Student: The target is a Peptidase_C39 like family protein from Eubacteriales.

Target sequence: MINASIKNLKLFEVIDETSTDTFYGGWQEWYSAWWKRLSGCGPTTVSNIMSYINRSCDRADLACAPFTKSDFQRLMEDVWEYVTPSVRGIPTTAALKKGAAGYIAAKNLNLTMEELDIPKSRLLRPDFIKLLEFIRQSLENDVPLAFLSLDKGQEELLDSWHWVTLVALEYAEDGTAAFADVADEGKLLHVDLKKWFDTTGLGGGFVRFVRQ

Starting minibinder sequence: MRYFYSFVMEFLEKSGLDNDDLIDLLEKFFQYIQETNPSGPFTMEDMEKFLAKNGGNSEVSQKFKDFLLRYFELQQ

Co-folded model of the target and the binder:
């Protein structure tokens, strides 16, 4: 089995300073506005990725204080202004990229983005090995990925029409088995990526961020 | 967990093809709620006030009500 992950999962942790609870990434329920809590999986995913990139790049002293829930909530609201769902949410990798490009430009970040779509048509889908390499390369460069599942298929740990943050990949070199650790609702889920890929009816896609 | 987007897409699929007027009305409603009751949850009164200002077509208004009533059911 080949393994790839972000280098420092502790930088992904968020601490609720009032309860001392620890979360893996943010949770869309943390938005103060009710509608944002219902629809906020896309901007939450981008917030996870932006937070990790910022913290992994600028710290030689790894003893920095844990990222607090209050600070993460402020980041989520800032990201929302650029990565803003419609009634249909953020239903494509292109829509996520458009919003995130606005945030990147506004913050003068040296990042580009690449996508890999899993179309509804099985004939148009990329080879699964190419998907695994796309994910692995991002994780080896220490960048989590945005993952859109339009349809969970038979992978019950995923939701349909939902964005999650991918932080680790374990797979057989021949592509016969693959598991991803994804952050969702402040928790890590160990999802069967091969099962999702094989059984999803609507597909989805992946967005990776590339440091320049 | 039951996410809003999966519910929206399920409802649109069941209510028919190419219903851009309903989608536009829903987007305006959620923007209205963000401005007037951001802490939520929204209420039947919020919906009625919104429709008084923005609803004009009874068919679209009824589909909008049906969508929101079903969504309320899932919240409870």
């Amino acid at each position: 089995m080949i393994n790839a992950s972000i280098k420092n999962l502790k930088l992904f942790e968020v601490i609720d300073e009032t309860s001392t609870d620890t979360f893996y990434g943010g949770w869309q329920e943390w938005y103060s506005a009710w509608w944002k809590r219902l629809s906020g999986c896309g901007p939450t995913t981008v917030s996870n990725i932006m937070s990790y990139i910022n913290r992994s790049c600028d710290r030689a002293d790894l003893a920095c204080a844990p990222f607090t829930k209050s600070d993460f909530q402020r980041l989520m609201e800032d990201v929302w202004e650029y990565v803003t769902p419609s009634v249909r949410g953020i239903p494509t990798t292109a829509a996520l990229k458009k919003g995130a490009a606005g945030y990147i430009a506004a913050k003068n970040l040296n990042l580009t983005m690449e996508e890999l779509d899993i179309p509804k048509s099985r004939l148009l889908r990329p080879d699964f090995i190419k998907l695994l390499e796309f994910i692995r390369q991002s994780l080896e460069n220490d960048v989590p990925l945005a993952f859109l599942s339009l349809d969970k298929g038979q992978e019950e740990l995923l939701d349909s029409w939902h964005w999650v943050t991918l932080v680790a990949l374990e797979y057989a070199e021949d592509g016969t088995a693959a598991f991803a650790d994804v952050a969702d609702e402040g928790k890590l889920l160990h999802v069967d990526l091969k099962k999702w890929f094989d059984t999803t009816g609507l597909g989805g896609g992946f967005v990776r961020f590339v440091r320049q | 967990m039951r996410y809003f987007y999966s519910f929206v897409m399920e409802f649109l699929e069941k209510s028919g093809l190419d219903n851009d007027d309903l989608i536009d009305l829903l987007e305006k409603f959620f923007q209205y709620i963000q401005e007037t009751n951001p802490s939520g949850p929204f209420t039947m009164e919020d919906m009625e006030k919104f429709l008084a200002k923005n609803g004009g077509n009874s068919e679209v208004s009824q589909k909008f009500k049906d969508f929101l009533l079903r969504y309320f059911e899932l919240q409870q």

Tutor: The structures and outcomes we discuss are all computational predictions, not measurements.

Student: The first step puts histidine in place of the binder's Phe42, in a loop. The starting design, our template, has no reliable placement on the target, so its contacts are unknown. Is any binding penalty predicted?

Tutor: None, and no bonus either. The variant cannot be placed reliably any more than the template can, so the template stays.

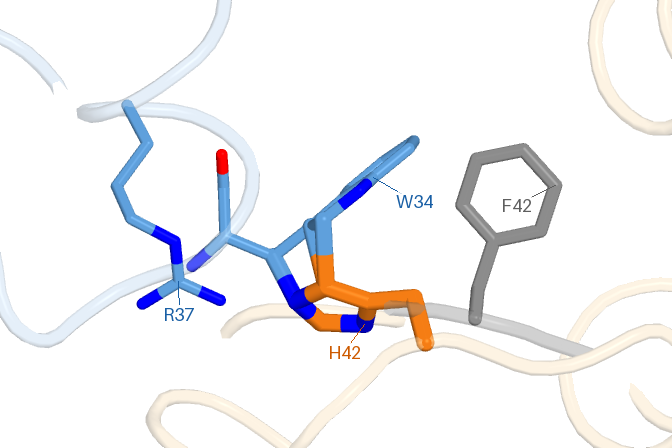
Histidine in place of Phe42 near target Trp34 and Arg37, with the old binder laid onto the new pose, the old side chain gray, the new one orange and target residues blue. In every panel, a dashed line is a polar contact in that particular model; only those that persist from model to model count as bonds in the text.

Student: How would threonine in place of Tyr5 and tyrosine in place of Ser6 change the interaction? Both positions are in the binder's first helix, with no known contacts.

Tutor: They likely wouldn't change its predicted strength, so neither mutation is kept. Thr5 does rest against target Arg88 and Gly89, and Tyr6 against target Ser160 and Trp161, but simply reaching these residues appears insufficient.

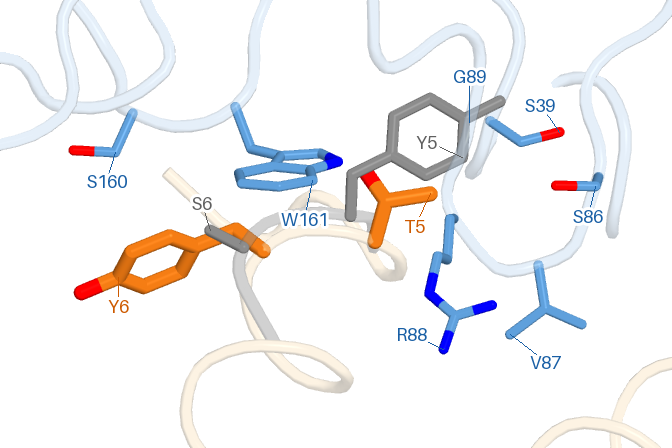
Threonine in place of Tyr5 and tyrosine in place of Ser6, with target Arg88, Gly89, Ser160 and Trp161.

Student: The binder's Leu26, in the second helix, also has no known partner. Is binding lower or higher with arginine in its place?

Tutor: Lower, by prediction, and the template is unchanged. There is still no dependable pose, so contacts cannot explain the drop.

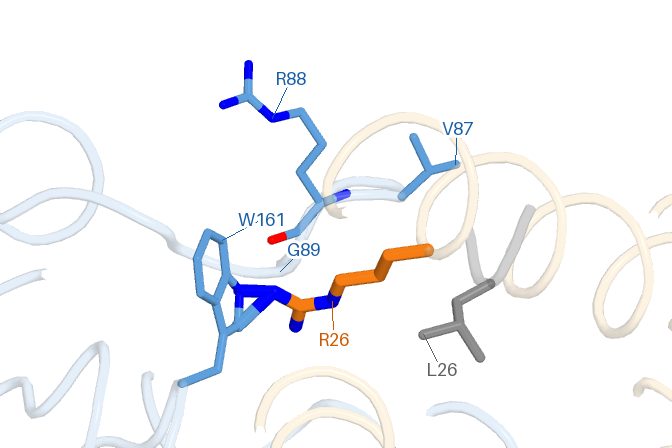
Arginine in place of Leu26, with the old binder laid onto the new pose beside target Val87, Arg88, Gly89 and Trp161.

Student: Back in the binder's first helix, Ser6 has no established contacts. What is the impact of asparagine in place of Ser6?

Tutor: Predicted binding strength is about the same, so serine stays. Asn6 only skims target Asp159, Ser160 and Trp161, probably too lightly to help hold the binder.

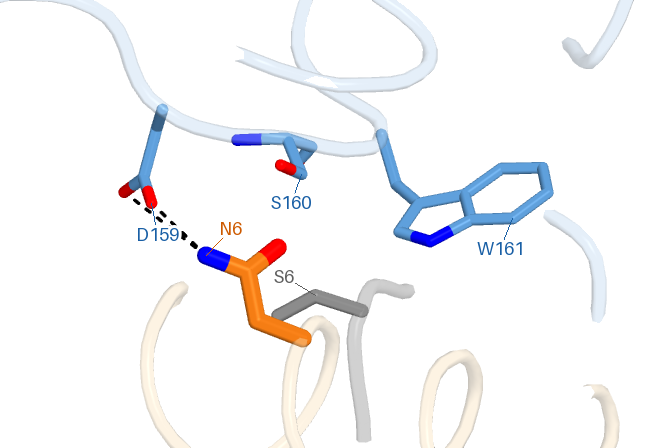
Asparagine in place of Ser6, with target Asp159, Ser160 and Trp161.

Student: Next come asparagine in place of Tyr5 and, in the second helix, glutamate in place of Phe30. Neither old residue has assignable contacts. Is this an improvement or a regression?

Tutor: A large predicted improvement, and this becomes the template. Asn5 fits against target Ser39, Arg88 and Gly89 and hydrogen-bonds to the backbone of target Trp161. Glu30 lies against target Trp35 and hydrogen-bonds to it. An amide can pair with exposed backbone, and a carboxylate can accept a bond from tryptophan's ring NH, so these directional bonds may settle the binder into one orientation. The mutations arrive together, so neither gets sole credit.

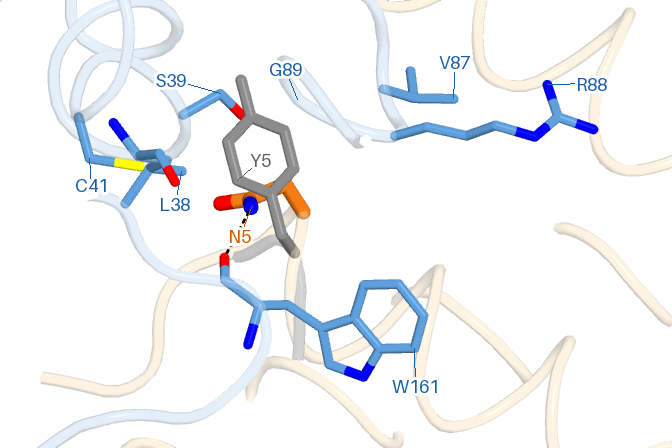
Asparagine in place of Tyr5, with target Ser39, Arg88, Gly89 and Trp161.

Student: Now take aspartate in place of Glu27, in the second helix, and leucine in place of Tyr71, in the fourth. Glu27 leans on target Val87 and hydrogen-bonds to its backbone, while Tyr71 only grazes target Leu38. Any binding penalty?

Tutor: Yes, a large predicted penalty, so both are dropped. Asp27 hardly reaches Val87, and Leu71 meets target Trp34. The binder's Met1, Arg2 and Ser6 gain contacts with target Glu29, Asp159 and Ser160, respectively, but its Tyr3 loses target Gln28, His162 and Glu185. Aspartate is one carbon shorter than glutamate and may fall short of the backbone, though the leucine could also contribute.

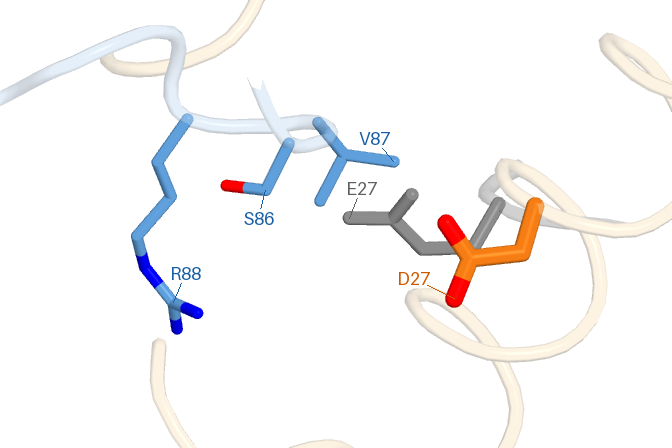
Aspartate in place of Glu27, with target Ser86, Val87 and Arg88.

Student: The binder's Pro38, in a loop, shares a backbone-to-backbone hydrogen bond with target Trp34. How would isoleucine in its place change the interaction?

Tutor: It would be expected to weaken it sharply, and proline stays. Ile38 only brushes Trp34, without the bond. The binder's Pro41 also leaves Trp34, and its Glu27 lets go of target Val87, although Glu30 gains target Ser86. Proline's ring restricts the backbone, which probably holds this loop in a shape that suits the target.

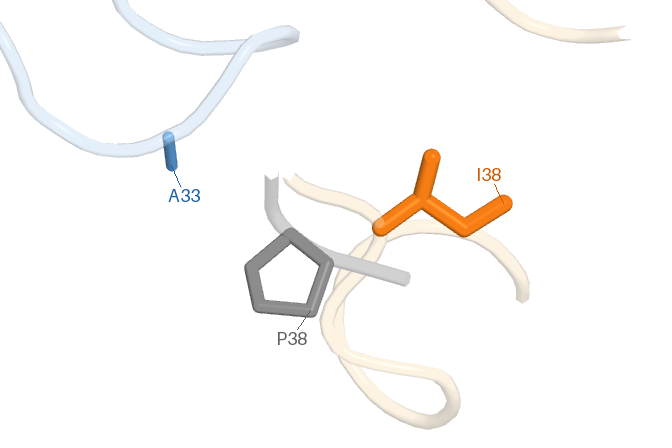
Isoleucine in place of Pro38, with target Ala33.

Student: Is binding lower or higher with tyrosine in place of Glu27, on its own? That is the glutamate bonded to the backbone of target Val87.

Tutor: Much lower in the prediction, so the template stands. Tyr27 makes only glancing contact with Val87. Both a shorter acid and a bulky aromatic lose the hydrogen bond, suggesting that this spot needs glutamate's combination of reach and an accepting tip.

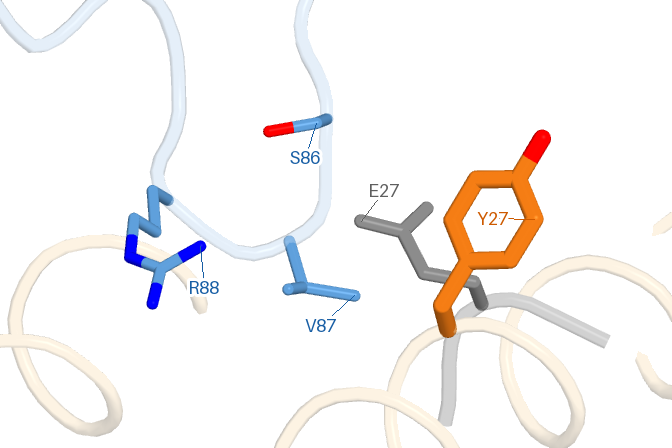
Tyrosine in place of Glu27, with target Ser86, Val87 and Arg88.

Student: In the binder's first helix, Phe4 nestles against target Trp35, Leu38 and Val87, with a backbone-to-backbone bond to Leu38, and Val8 also touches Val87. What is the impact of leucine in place of Phe4 and tryptophan in place of Val8?

Tutor: Computed binding strength decreases steeply, and neither is kept. The binder no longer has a reliable placement. Leucine may underfill the hydrophobic patch, or tryptophan may crowd Val87; this step cannot separate the two.

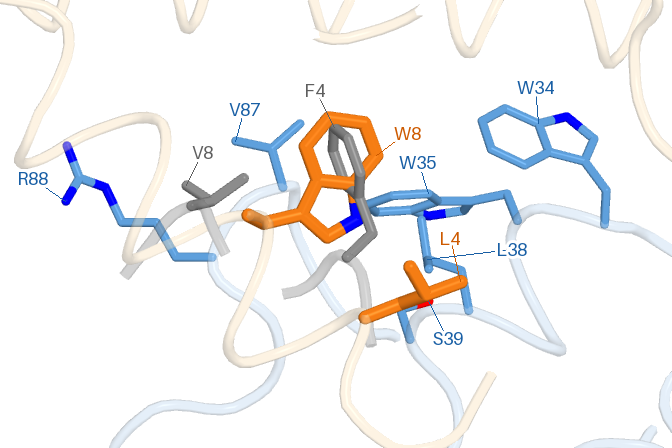
Leucine in place of Phe4 and tryptophan in place of Val8, with target Trp35, Leu38 and Val87.

Student: Further along that helix, Glu13 forms a salt bridge with target Lys120 and touches target Leu202. Is leucine in place of Glu13 an improvement or a regression?

Tutor: Neither; it is predicted to perform on par, so the template keeps glutamate. Leu13 lies against target Trp161 instead, while the binder's Ile23 gains target Val87 and its Phe42 gains target Trp35. Either the salt bridge adds little, as is common when water competes for the charges, or the new nonpolar contacts may offset its loss.

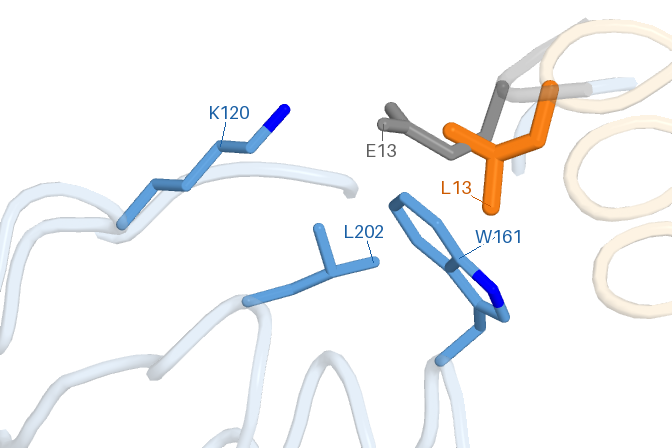
Leucine in place of Glu13, with target Lys120, Trp161 and Leu202.

Student: Consider proline in place of Phe4 with leucine in place of Phe29. Phe4 covers that hydrophobic patch, and Phe29, in the second helix, touches target Trp35. Is there any binding penalty?

Tutor: Yes, a severe one is predicted, and the variant is set aside. Again no trustworthy pose emerges. Proline lacks both an aromatic ring and a backbone NH. Both variants that remove Phe4 lose their placement, which suggests an anchoring role, but each carries a second mutation.

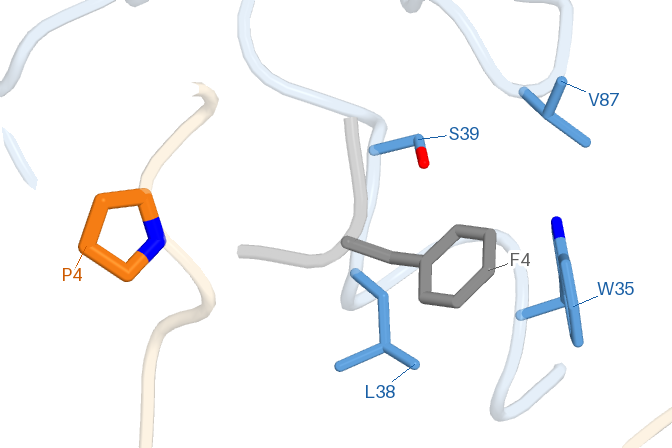
Proline in place of Phe4, with the variant laid onto the earlier design's pose beside target Trp35, Leu38, Ser39 and Val87.

Student: The binder's Leu12, in the first helix, rests on target Arg88, and its Tyr71 skims target Leu38. How would methionine in place of Leu12 and glutamine in place of Tyr71 change the interaction?

Tutor: They would greatly weaken modelled binding, so neither carries forward. Met12 scarcely meets Arg88, and Gln71 has no lasting target contact. The binder's Glu13 loses target Lys120 and Leu202, and its Glu27 loses the bond to target Val87. Branched leucine may support arginine's nonpolar stem better than flexible methionine does, but losing the ring at position 71 could matter too.

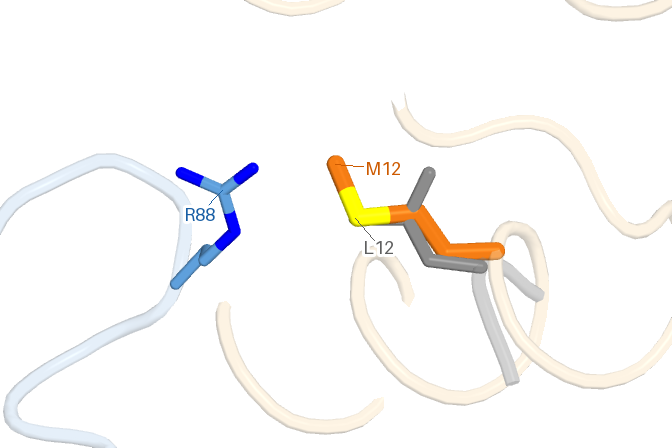
Methionine in place of Leu12, with target Arg88.

Student: Is binding lower or higher with tryptophan in place of Tyr71, which has that faint contact with target Leu38?

Tutor: Higher, by prediction, and this variant becomes the template. Trp71 sits snugly against Leu38. Meanwhile, target Val87 gains the binder's Ile23 and loses the binder's Phe4. The larger ring plausibly spans a gap to the nonpolar leucine. The Ile23 contact also appears with Leu13, without a net benefit, so it is a less persuasive explanation.

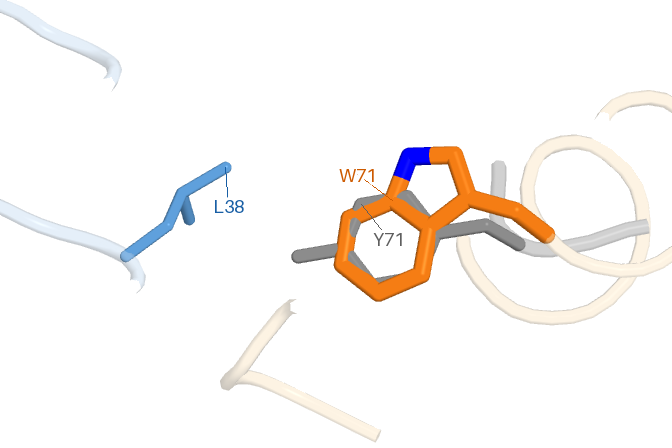
Tryptophan in place of Tyr71, with target Leu38.

Student: The binder's Asn37 is a loop residue with no consistent target contact. What is the impact of threonine in its place?

Tutor: Predicted binding strength decreases, so asparagine stays. Thr37 has no consistent partner either, and contacts don't explain the result. A branched side chain might alter the loop's shape next to Pro38, but that is conjecture.

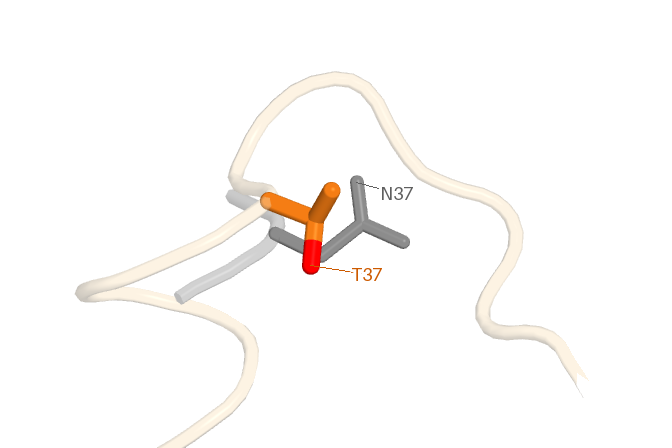
Threonine in place of Asn37, with no target residue close enough to be drawn.

Student: In the first helix, Asn5 touches target Ser39, Arg88 and Gly89 and bonds to the backbone of target Trp161. Is proline in place of Asn5 an improvement or a regression over the template?

Tutor: A large predicted regression, and the mutation is dropped. Pro5 keeps Arg88 and Gly89 but loses Ser39 and the hydrogen bond. The binder's Tyr3 trades target Leu38 for Asp159, and its Ser6 trades a bond to the backbone of target Ser160 for contact with Trp161. Its Trp71 gains target Trp34, while Glu13 loses its salt bridge. Neither threonine nor proline makes asparagine's bond to Trp161, so that bond probably matters, though proline may also distort the helix.

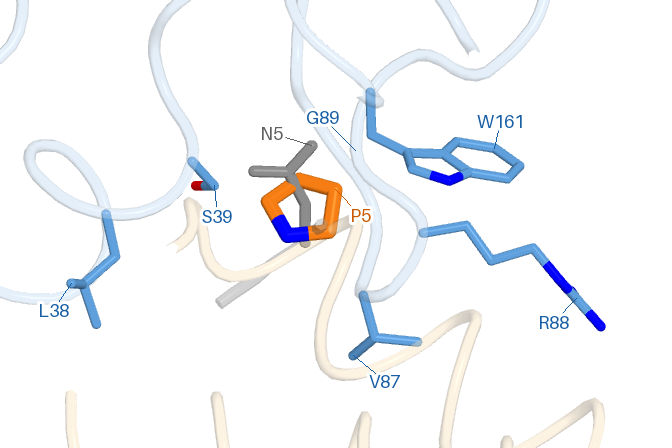
Proline in place of Asn5, with target Ser39, Arg88, Gly89 and Trp161.

Student: Which design comes out best overall?

Tutor: The one with asparagine in place of Tyr5, glutamate in place of Phe30 and tryptophan in place of Tyr71. It is predicted to bind far better than the start, with a confidently modelled interface.

Its sequence is: MRYFNSFVMEFLEKSGLDNDDLIDLLEKFEQYIQETNPSGPFTMEDMEKFLAKNGGNSEVSQKFKDFLLRWFELQQ

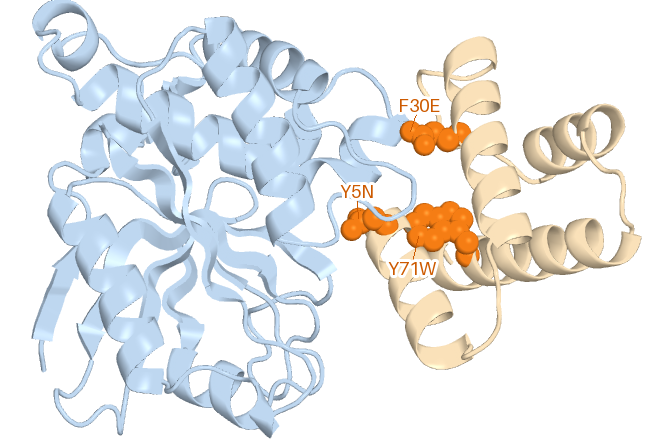
The final complex, with the target pale blue, the binder pale orange and side chains that differ from the start as orange spheres.

Student: What does this target want from a binder?

Tutor: The predictions favor nonpolar cover for target Trp34, Trp35, Leu38 and Val87. Aromatic side chains at binder positions 4, 42 and 71 cover the first three between them, while the aliphatic Val8, Ile23 and Leu26 surround Val87. The binder's Met9 and Leu12 lie along neighboring target Arg88.

They also favor polar groups of suitable reach around that surface: asparagine at binder position 5 for the backbone of target Trp161, glutamate at 27 for the backbone of Val87, and glutamate at 30 for Trp35. Charge pairing is less clearly needed, since the binder's Glu13 can give way to leucine and the bridges from its Arg2 to target Asp159 and Glu185 are untested.

The predictions favor keeping Asn37 and Pro38 in the binder's loop, and avoiding proline at 5 or tyrosine at 27. With less certainty, because the mutations come in pairs, they also argue against removing the rings at 4, 29 and 71, shortening Glu27, enlarging Val8 or replacing Leu12.